# Shaping a minibinder to ribosomal protein uL23

A phenylalanine in a loop near the start of the chain is the landmark of this site on uL23, a protein of the bacterial large ribosomal subunit. The binder was an 82-residue, three-helix miniprotein. All structures and binding outcomes here were predicted by computer, and none came from an experiment.

Target sequence: MHVFQVLKRPIITEKSTLLQEQNKYVFEILPRANKTQVREAVERAFDVNVTNVNIVMNAGENRRLRNGRWLRTSATKKAIVTVASGQTIQLFEGA

Starting binder: QKEAKEKIIKIFNKAKIKIKKALKLLKKAKNPKEKRKATRAVVMIQFKTREKIRKIVEEFGGGDGDDYDALFDEFLEDIVDD

Predicted complex (target, then binder):
Amino acid sequence: MHVFQVLKRPIITEKSTLLQEQNKYVFEILPRANKTQVREAVERAFDVNVTNVNIVMNAGENRRLRNGRWLRTSATKKAIVTVASGQTIQLFEGA
Amino acid sequence: QKEAKEKIIKIFNKAKIKIKKALKLLKKAKNPKEKRKATRAVVMIQFKTREKIRKIVEEFGGGDGDDYDALFDEFLEDIVDD
């Protein structure tokens, strides 16, 4: 499993944005990824030291789309990654 | 539904080209700094691409958004084997 395959996307919500103030970043990861693989992927991709990784599983749910149809979302696996003090992960280029 | 699928395929193919270019830079990297830059580029291209596809699926109600994530996962696995 390659580093590029582990991190699928960053999770950007009001809650996860607050976590970034505590040096914590939330990523959706591959279901088969483990803590060690997540740590390595983040450290190699962003050149940071990872102090902790927490794995969280979310169940799928039914959602109503804007066009009125229903969508069944699959279960997702997330990782909350804590980086060393003084370090940050830049997830998007800002102005 | 057909239009959404065609749009997603175009986005996927563009990302494929960009990732292949970034992986070539990774293979040519001579020092750790260049390796990290190329690695980050692949990751960021993936992030942006999956986000675009997810938004299209939500807008048009494709119902199979997870299938496109699986296709992207498969693509990354194939490109590593090449």
């Amino acid at each position: 499993m390659h580093v590029f395959q582990v991190l699928k996307r960053p999770i950007i919500t009001e809650k996860s944005t607050l976590l970034q103030e505590q040096n914590k970043y939330v990523f959706e990861i591959l279901p088969r990824a483990n803590k060690t693989q997540v740590r390595e992927a983040v450290e190699r991709a962003f050149d940071v030291n990872v102090t902790n990784v927490n794995i969280v599983m979310n169940a799928g749910e039914n959602r109503r789309l804007r066009n009125g149809r229903w969508l069944r979302t699959s279960a997702t696996k997330k990782a909350i990654v804590t980086v060393a003090s003084g370090q940050t992960i830049q997830l998007f280029e800002g102005a | 539904q057909k239009e959404a699928k065609e749009k997603i395929i175009k986005i996927f193919n563009k990302a494929k080209i960009k990732i292949k270019k970034a992986l070539k830079l990774l293979k040519k990297a001579k020092n750790p700094k260049e390796k990290r830059k190329a690695t980050r580029a692949v990751v960021m291209i993936q992030f942006k691409t999956r986000e675009k596809i997810r938004k299209i699926v939500e807008e048009f109600g494709g119902g199979d958004g997870d299938d496109y994530d699986a296709l992207f996962d498969e693509f990354l696995e194939d490109i590593v084997d090449d």

At the start, all three binder helices touched that landmark, the target's Phe4, while binder Phe47 lay against the target's Leu7, Lys8, Arg9, Pro10 and Phe27. Each variant was built on and compared with the incumbent, the best design so far. Residues below belong to the binder unless assigned to the target.

## 1. Leu76→Glu

Leu76→Glu, in helix 3, was predicted to diminish binding. Leucine had rested on the target's Phe4 and Gln5, and the variant had no reliable placement. A charge beside an aromatic ring was probably costly.

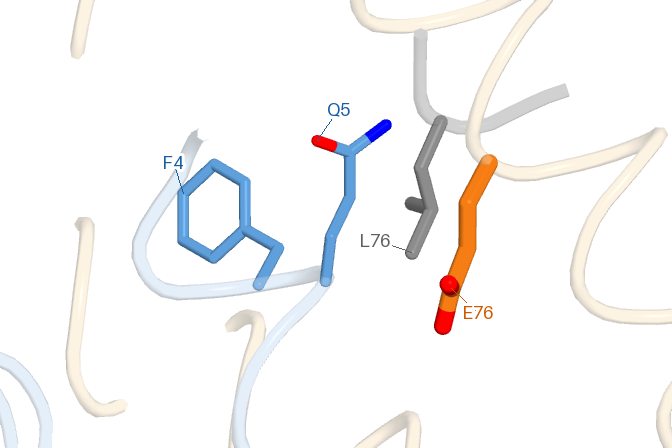
Leu76→Glu near the target's Phe4 and Gln5, with the old side chain gray, the new one orange and target residues blue. In every panel, a dashed line is a polar contact in that particular model; only those that persist from model to model count as bonds in the text.

## 2. Arg40→Gln, Arg54→Trp

Together, Arg40→Gln and Arg54→Trp in helix 2 left predicted binding about level. Position 40 only grazed the target's Ala45 and Phe46 either way. Tryptophan removed a like-charge pairing with the target's Arg9 but merely brushed its Arg63. The starting design stayed.

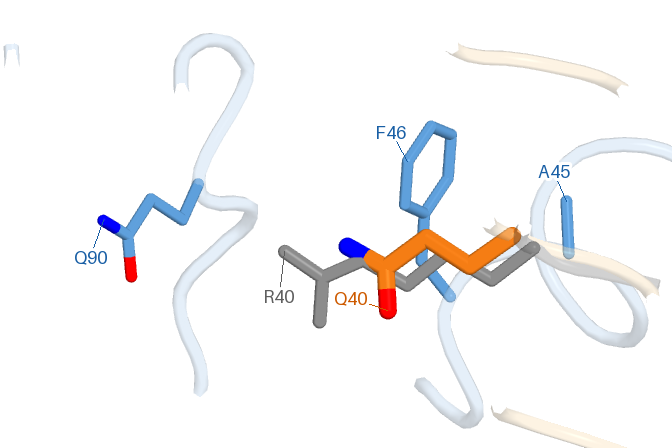
Arg40→Gln beside the target's Ala45, Phe46 and Gln90.

## 3. Phe60→Leu

Phe60→Leu, at the end of helix 2, made no real difference by the score. The ring had scarcely reached the target's Asn67, so there seemed little to lose when leucine made no lasting contact.

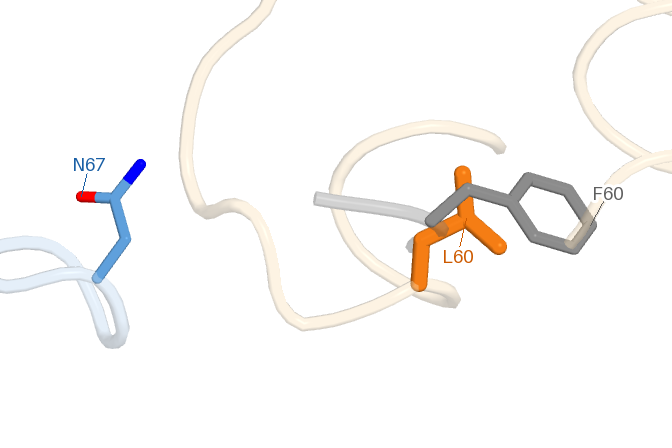
Phe60→Leu near the target's Asn67.

## 4. Phe47→Tyr, Lys55→Trp

With Phe47→Tyr and Lys55→Trp in helix 2, the variant was predicted to bind far more weakly. No trustworthy complex emerged. Lys55 had made no stable contact, so suspicion fell on tyrosine's hydroxyl entering the largely nonpolar pocket around the target's Pro10 and Phe27, although the tryptophan could also have interfered.

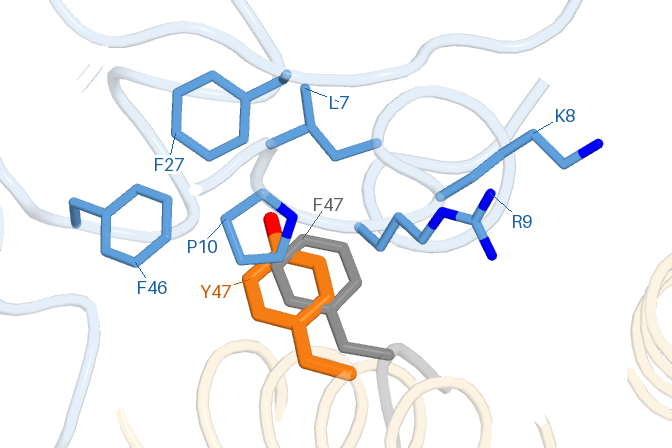
Phe47→Tyr among the target's Leu7, Lys8, Arg9, Pro10, Phe27 and Phe46.

## 5. Glu77→Ser, Val80→Leu

The helix 3 pair Glu77→Ser and Val80→Leu was predicted to boost binding and became the incumbent. Valine had reached only the target's His2, whereas the longer leucine also covered its Phe4 and Gln5. Position 77 remained marginal, making leucine the likelier contributor. The gain came despite Asp66 losing its hydrogen bonds to the target's Ser74.

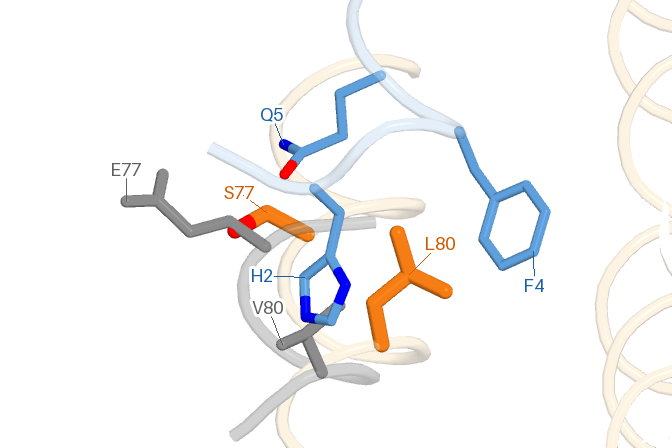
Val80→Leu and Glu77→Ser beside the target's His2, Phe4 and Gln5.

## 6. Arg36→Thr, Thr39→Ala

Arg36→Thr with Thr39→Ala, in helix 2, was superior by the score and was carried forward. Threonine still touched the target's Asp47 but gave up the salt bridge, and alanine kept the target's Phe4 while losing its Ala45. Elsewhere, Asp73 gained a backbone hydrogen bond to the target's Gln5. The local losses did not explain the improvement.

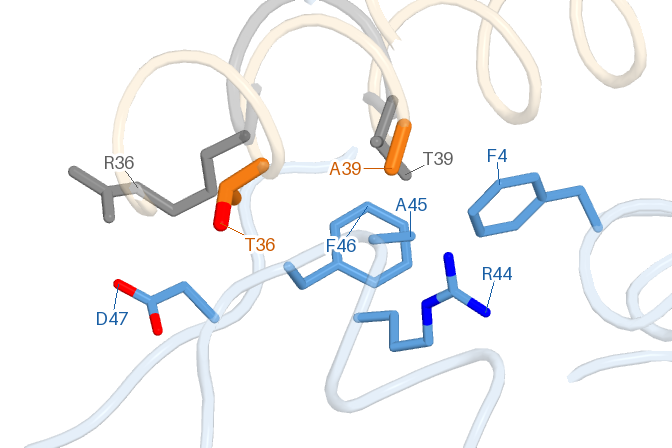
Arg36→Thr and Thr39→Ala near the target's Phe4, Arg44, Ala45, Phe46 and Asp47.

## 7. Phe47→Leu, Leu80→Ile

Phe47→Leu in helix 2 and Leu80→Ile in helix 3 were together predicted to diminish binding sharply. The binder's position became uncertain. Leucine may have underfilled the phenylalanine pocket, though isoleucine's branching could also have disturbed packing on the target's His2 and Gln5.

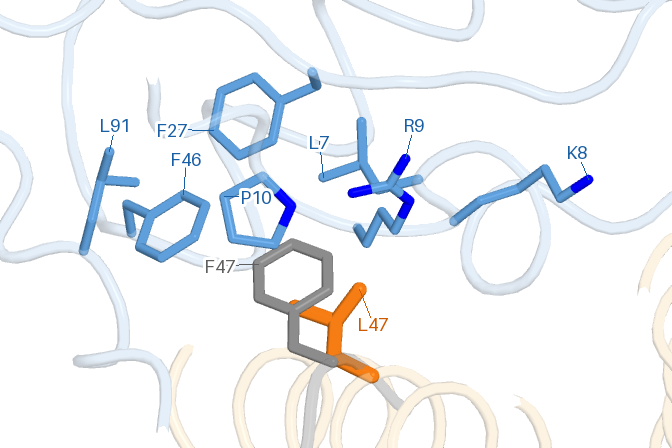
Phe47→Leu with the target's Leu7, Lys8, Arg9, Pro10, Phe27, Phe46 and Leu91.

## 8. Gln46→Gly, Leu80→Phe

Combining Gln46→Gly in helix 2 with Leu80→Phe in helix 3 hardly moved the score. Glycine forfeited a hydrogen bond to the backbone of the target's Phe4, while the new ring added packing on that residue. These effects may have cancelled, and neither substitution was kept.

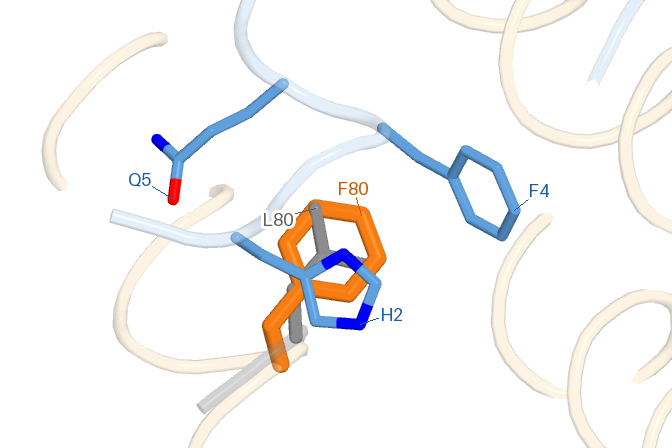
Leu80→Phe against the target's His2, Phe4 and Gln5.

## 9. Ser77→Glu

Reverting with Ser77→Glu in helix 3 left predicted binding essentially unchanged. Both side chains just skimmed the target's Gln5, supporting the inference that Leu80 had driven the gain in variant 5.

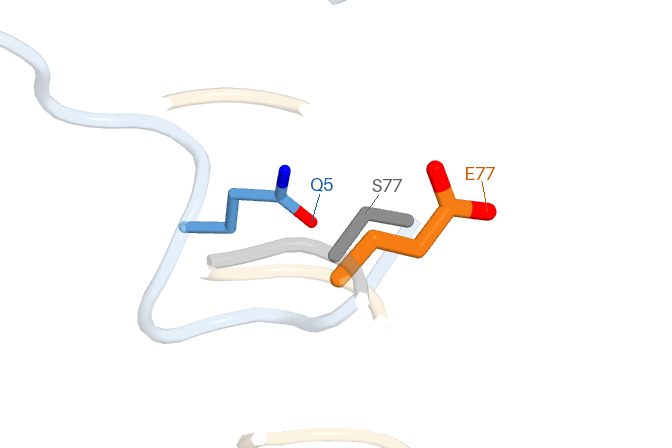
Ser77→Glu near the target's Gln5.

## 10. Leu76→Arg, Ser77→His

Leu76→Arg plus Ser77→His, in helix 3, was inferior by the score. Histidine remained peripheral. Arginine hydrogen-bonded to the backbone of the target's Gln5 but also pressed against its positively charged Lys8. Arg50 lost its hydrogen bond and packing with that lysine, and Asp69 its salt bridge to the target's Arg9, suggesting a disrupted polar network.

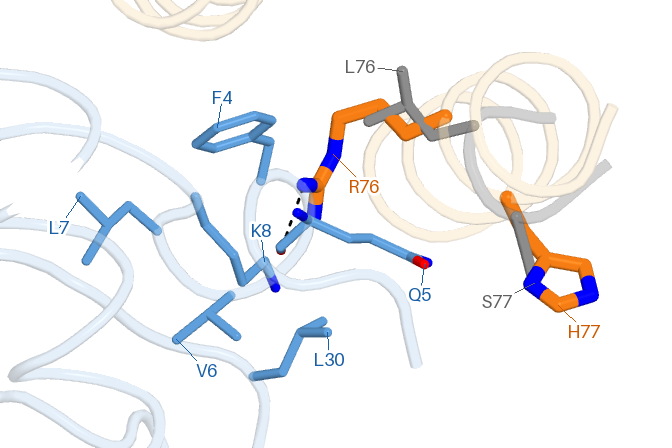
Leu76→Arg and Ser77→His near the target's Phe4, Gln5, Lys8 and Leu30.

## 11. Asp73→Glu

Asp73→Glu, in helix 3, was predicted to weaken binding. The longer acid kept the backbone hydrogen bond to the target's Gln5 and added packing on its Leu30. Arg54 also came near the target's like-charged Arg9, but the contacts offered no firm explanation.

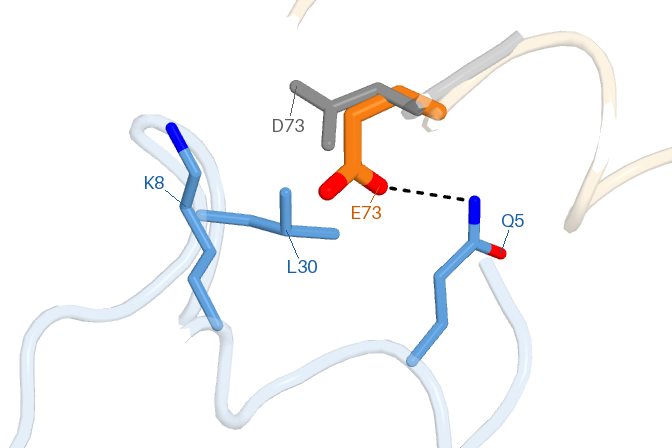
Asp73→Glu among the target's Gln5, Lys8 and Leu30.

## 12. Val42→Ile, Arg54→Ala, Lys55→Glu, Glu58→Ala

The helix 2 variant with Val42→Ile, Arg54→Ala, Lys55→Glu and Glu58→Ala was predicted to bind more tightly and became the incumbent. Isoleucine preserved contact with the target's Phe4. The other positions, previously unengaged, now met the target: Ala54 at its Leu65, Glu55 at its Leu65 and Asn67, and Ala58 at its Arg69. Smaller side chains plausibly let the helix approach, though no substitution was isolated.

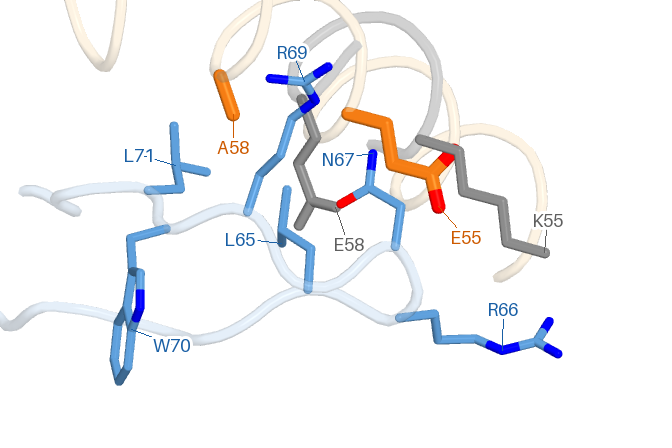
Glu58→Ala and Lys55→Glu along the target's Leu65, Arg66, Asn67 and Arg69.

## 13. Lys48→Glu

The charge reversal Lys48→Glu, in helix 2, was neutral by the score. Neither side chain held a persistent contact with the target, which probably explained the indifference.

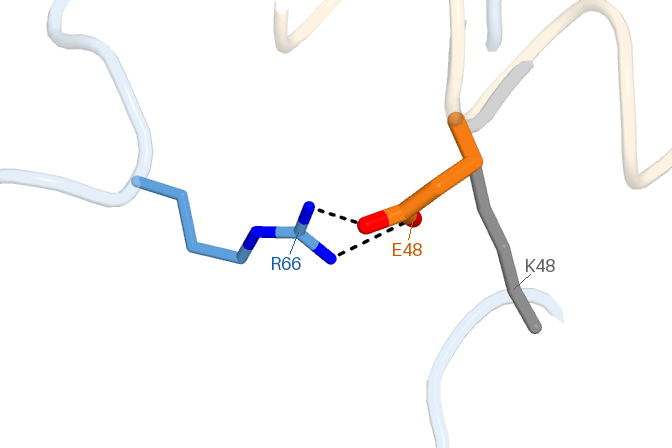
Lys48→Glu near the target's Arg66.

## 14. Glu51→Asn, Asp73→Glu

Glu51→Asn in helix 2, paired with Asp73→Glu in helix 3, was far inferior by the score. Asparagine lost both a salt bridge to the target's Arg63 and a hydrogen bond to the backbone of its Arg66. Glu73 again reached the target's Leu30. Since Glu73 alone had cost less on an earlier incumbent, losing Glu51 probably deepened the fall.

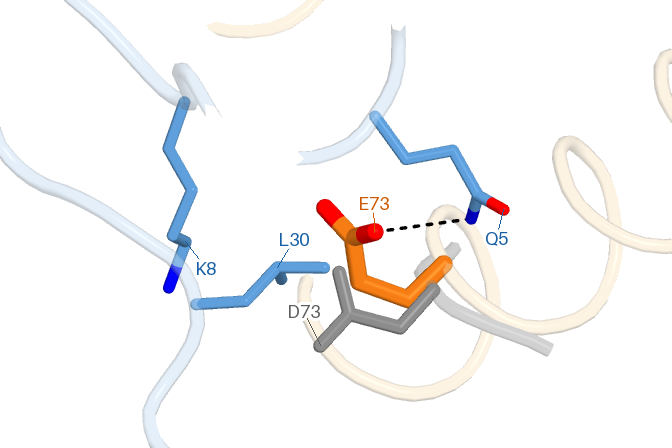
Asp73→Glu beside the target's Gln5, Lys8 and Leu30.

## 15. Gly65→Tyr

Gly65→Tyr, at the start of helix 3, was predicted to boost binding and was adopted. Where glycine had offered no side chain, the ring lay on the target's Leu71 and Thr73, probably covering unused nonpolar surface. Asp66 also regained its hydrogen bonds to the target's Ser74, and Glu51 formed a salt bridge with its Arg66.

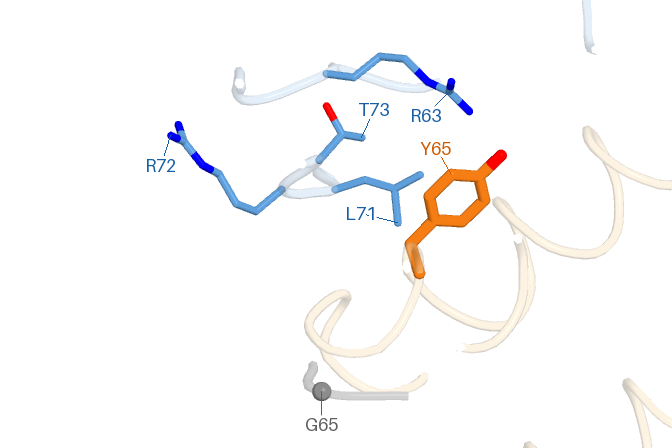
Gly65→Tyr, with the old binder laid onto the new pose, near the target's Arg63, Leu71, Arg72 and Thr73.

## 16. Arg40→Lys, Arg50→Met, Ser77→Glu, Leu80→Phe

Arg40→Lys and Arg50→Met in helix 2, with Ser77→Glu and Leu80→Phe in helix 3, were predicted to diminish binding greatly. Arg40 had by now engaged the target's Phe46, Gln90 backbone and Glu93, and lysine lost all of these. Methionine still touched the target's Lys8 but could not hydrogen-bond to its backbone. Both helix 3 substitutions had appeared in neutral variants, so the arginines were the likelier losses.

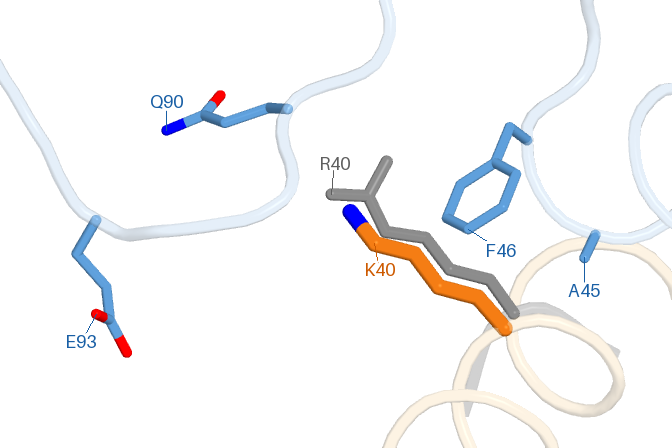
Arg40→Lys near the target's Ala45, Phe46, Gln90 and Glu93.

## 17. Lys24→Arg, Gln46→Gly, Lys48→Glu, Ser77→Glu

Lys24→Arg, Gln46→Gly, Lys48→Glu and Ser77→Glu, spread over all three helices, roughly tied the incumbent by the score. Position 24 stayed off the interface and position 77 at its edge. Hydrogen bonds to the target's backbone vanished, from Gln46 to its Phe4 and from Lys48 to its Gly94, so both appeared dispensable.

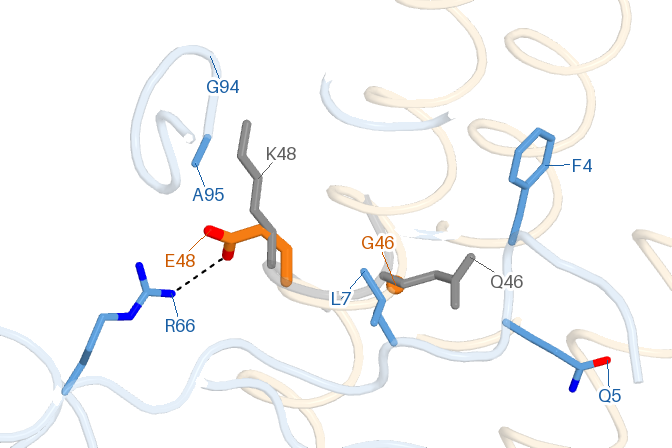
Gln46→Gly and Lys48→Glu with the target's Phe4, Gln5, Leu7, Arg66, Gly94 and Ala95.

## 18. Gln1→Ser, Lys10→Arg, Val57→Ala, Leu80→Met

With Gln1→Ser at the terminus and Lys10→Arg, Val57→Ala and Leu80→Met in helices 1, 2 and 3, the variant was predicted to bind more tightly and took over as incumbent. The first two made no stable target contact. Alanine largely withdrew from the target's Leu71, while methionine retained its His2 and Gln5. Leu26 and Val43 gained packing on the target's Phe4 and Phe46, respectively, hinting at a better overall fit that no single substitution could claim.

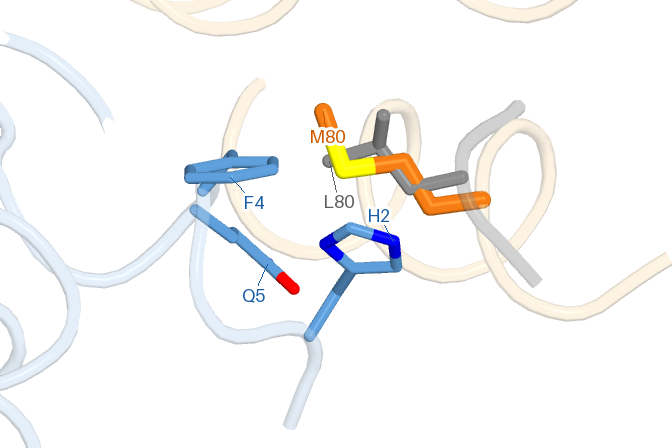
Leu80→Met beside the target's His2, Phe4 and Gln5.

## 19. Gly62→Glu, Leu76→Phe

Gly62→Glu, in the loop before helix 3, and Leu76→Phe, within that helix, proved inferior by the score. Position 62 lost its faint contact with the target's Leu71 and Arg72. Phenylalanine still packed on the target's Gln5, but Ser77 lost its hydrogen bond there. Either ring bulk or a stiffer loop may have been responsible.

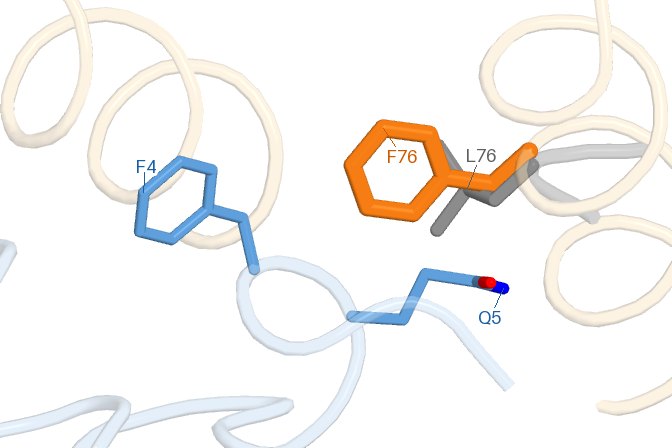
Leu76→Phe near the target's Phe4 and Gln5.

## What the predictions favored

Variant 18 was the best overall, far superior to the start by the score and with a confidently predicted interface. It accumulated the substitutions of variants 5, 6, 12, 15 and 18.

Final binder: SKEAKEKIIRIFNKAKIKIKKALKLLKKAKNPKEKTKAARAIVMIQFKTREKIAEIAAEFGGGDYDDYDALFDEFLSDIMDD

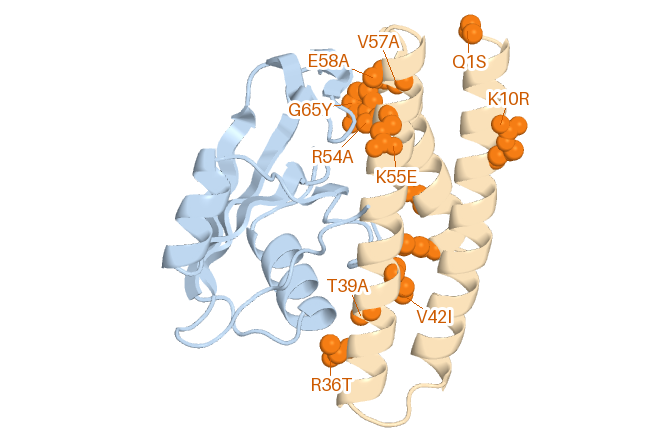
The final complex, with the target pale blue, the binder pale orange and side chains that differ from the start as orange spheres.

The predictions favored nonpolar cover for the target's Phe4 from Leu26, Ala39, Ile42 and Val43, and phenylalanine at position 47 in the pocket by the target's Pro10 and Phe27. Helix 3 did best with leucine at 76 and a longer hydrophobic side chain at 80. Along the target's stretch from Leu65 to Thr73, alanines at 54 and 58 accompanied a gain, and tyrosine at 65 produced one alone.

The favored polar partners were Arg40 and Arg50 for the target's backbone, Glu51 for its arginines and Asp73 near its Gln5 and Lys8. Positions 46, 48 and 77 appeared more forgiving. The predictions argued against charge at 76 and glutamate at 73 and, on the evidence of combined substitutions, against replacing Phe47, Glu51 or the Arg40 and Arg50 pair.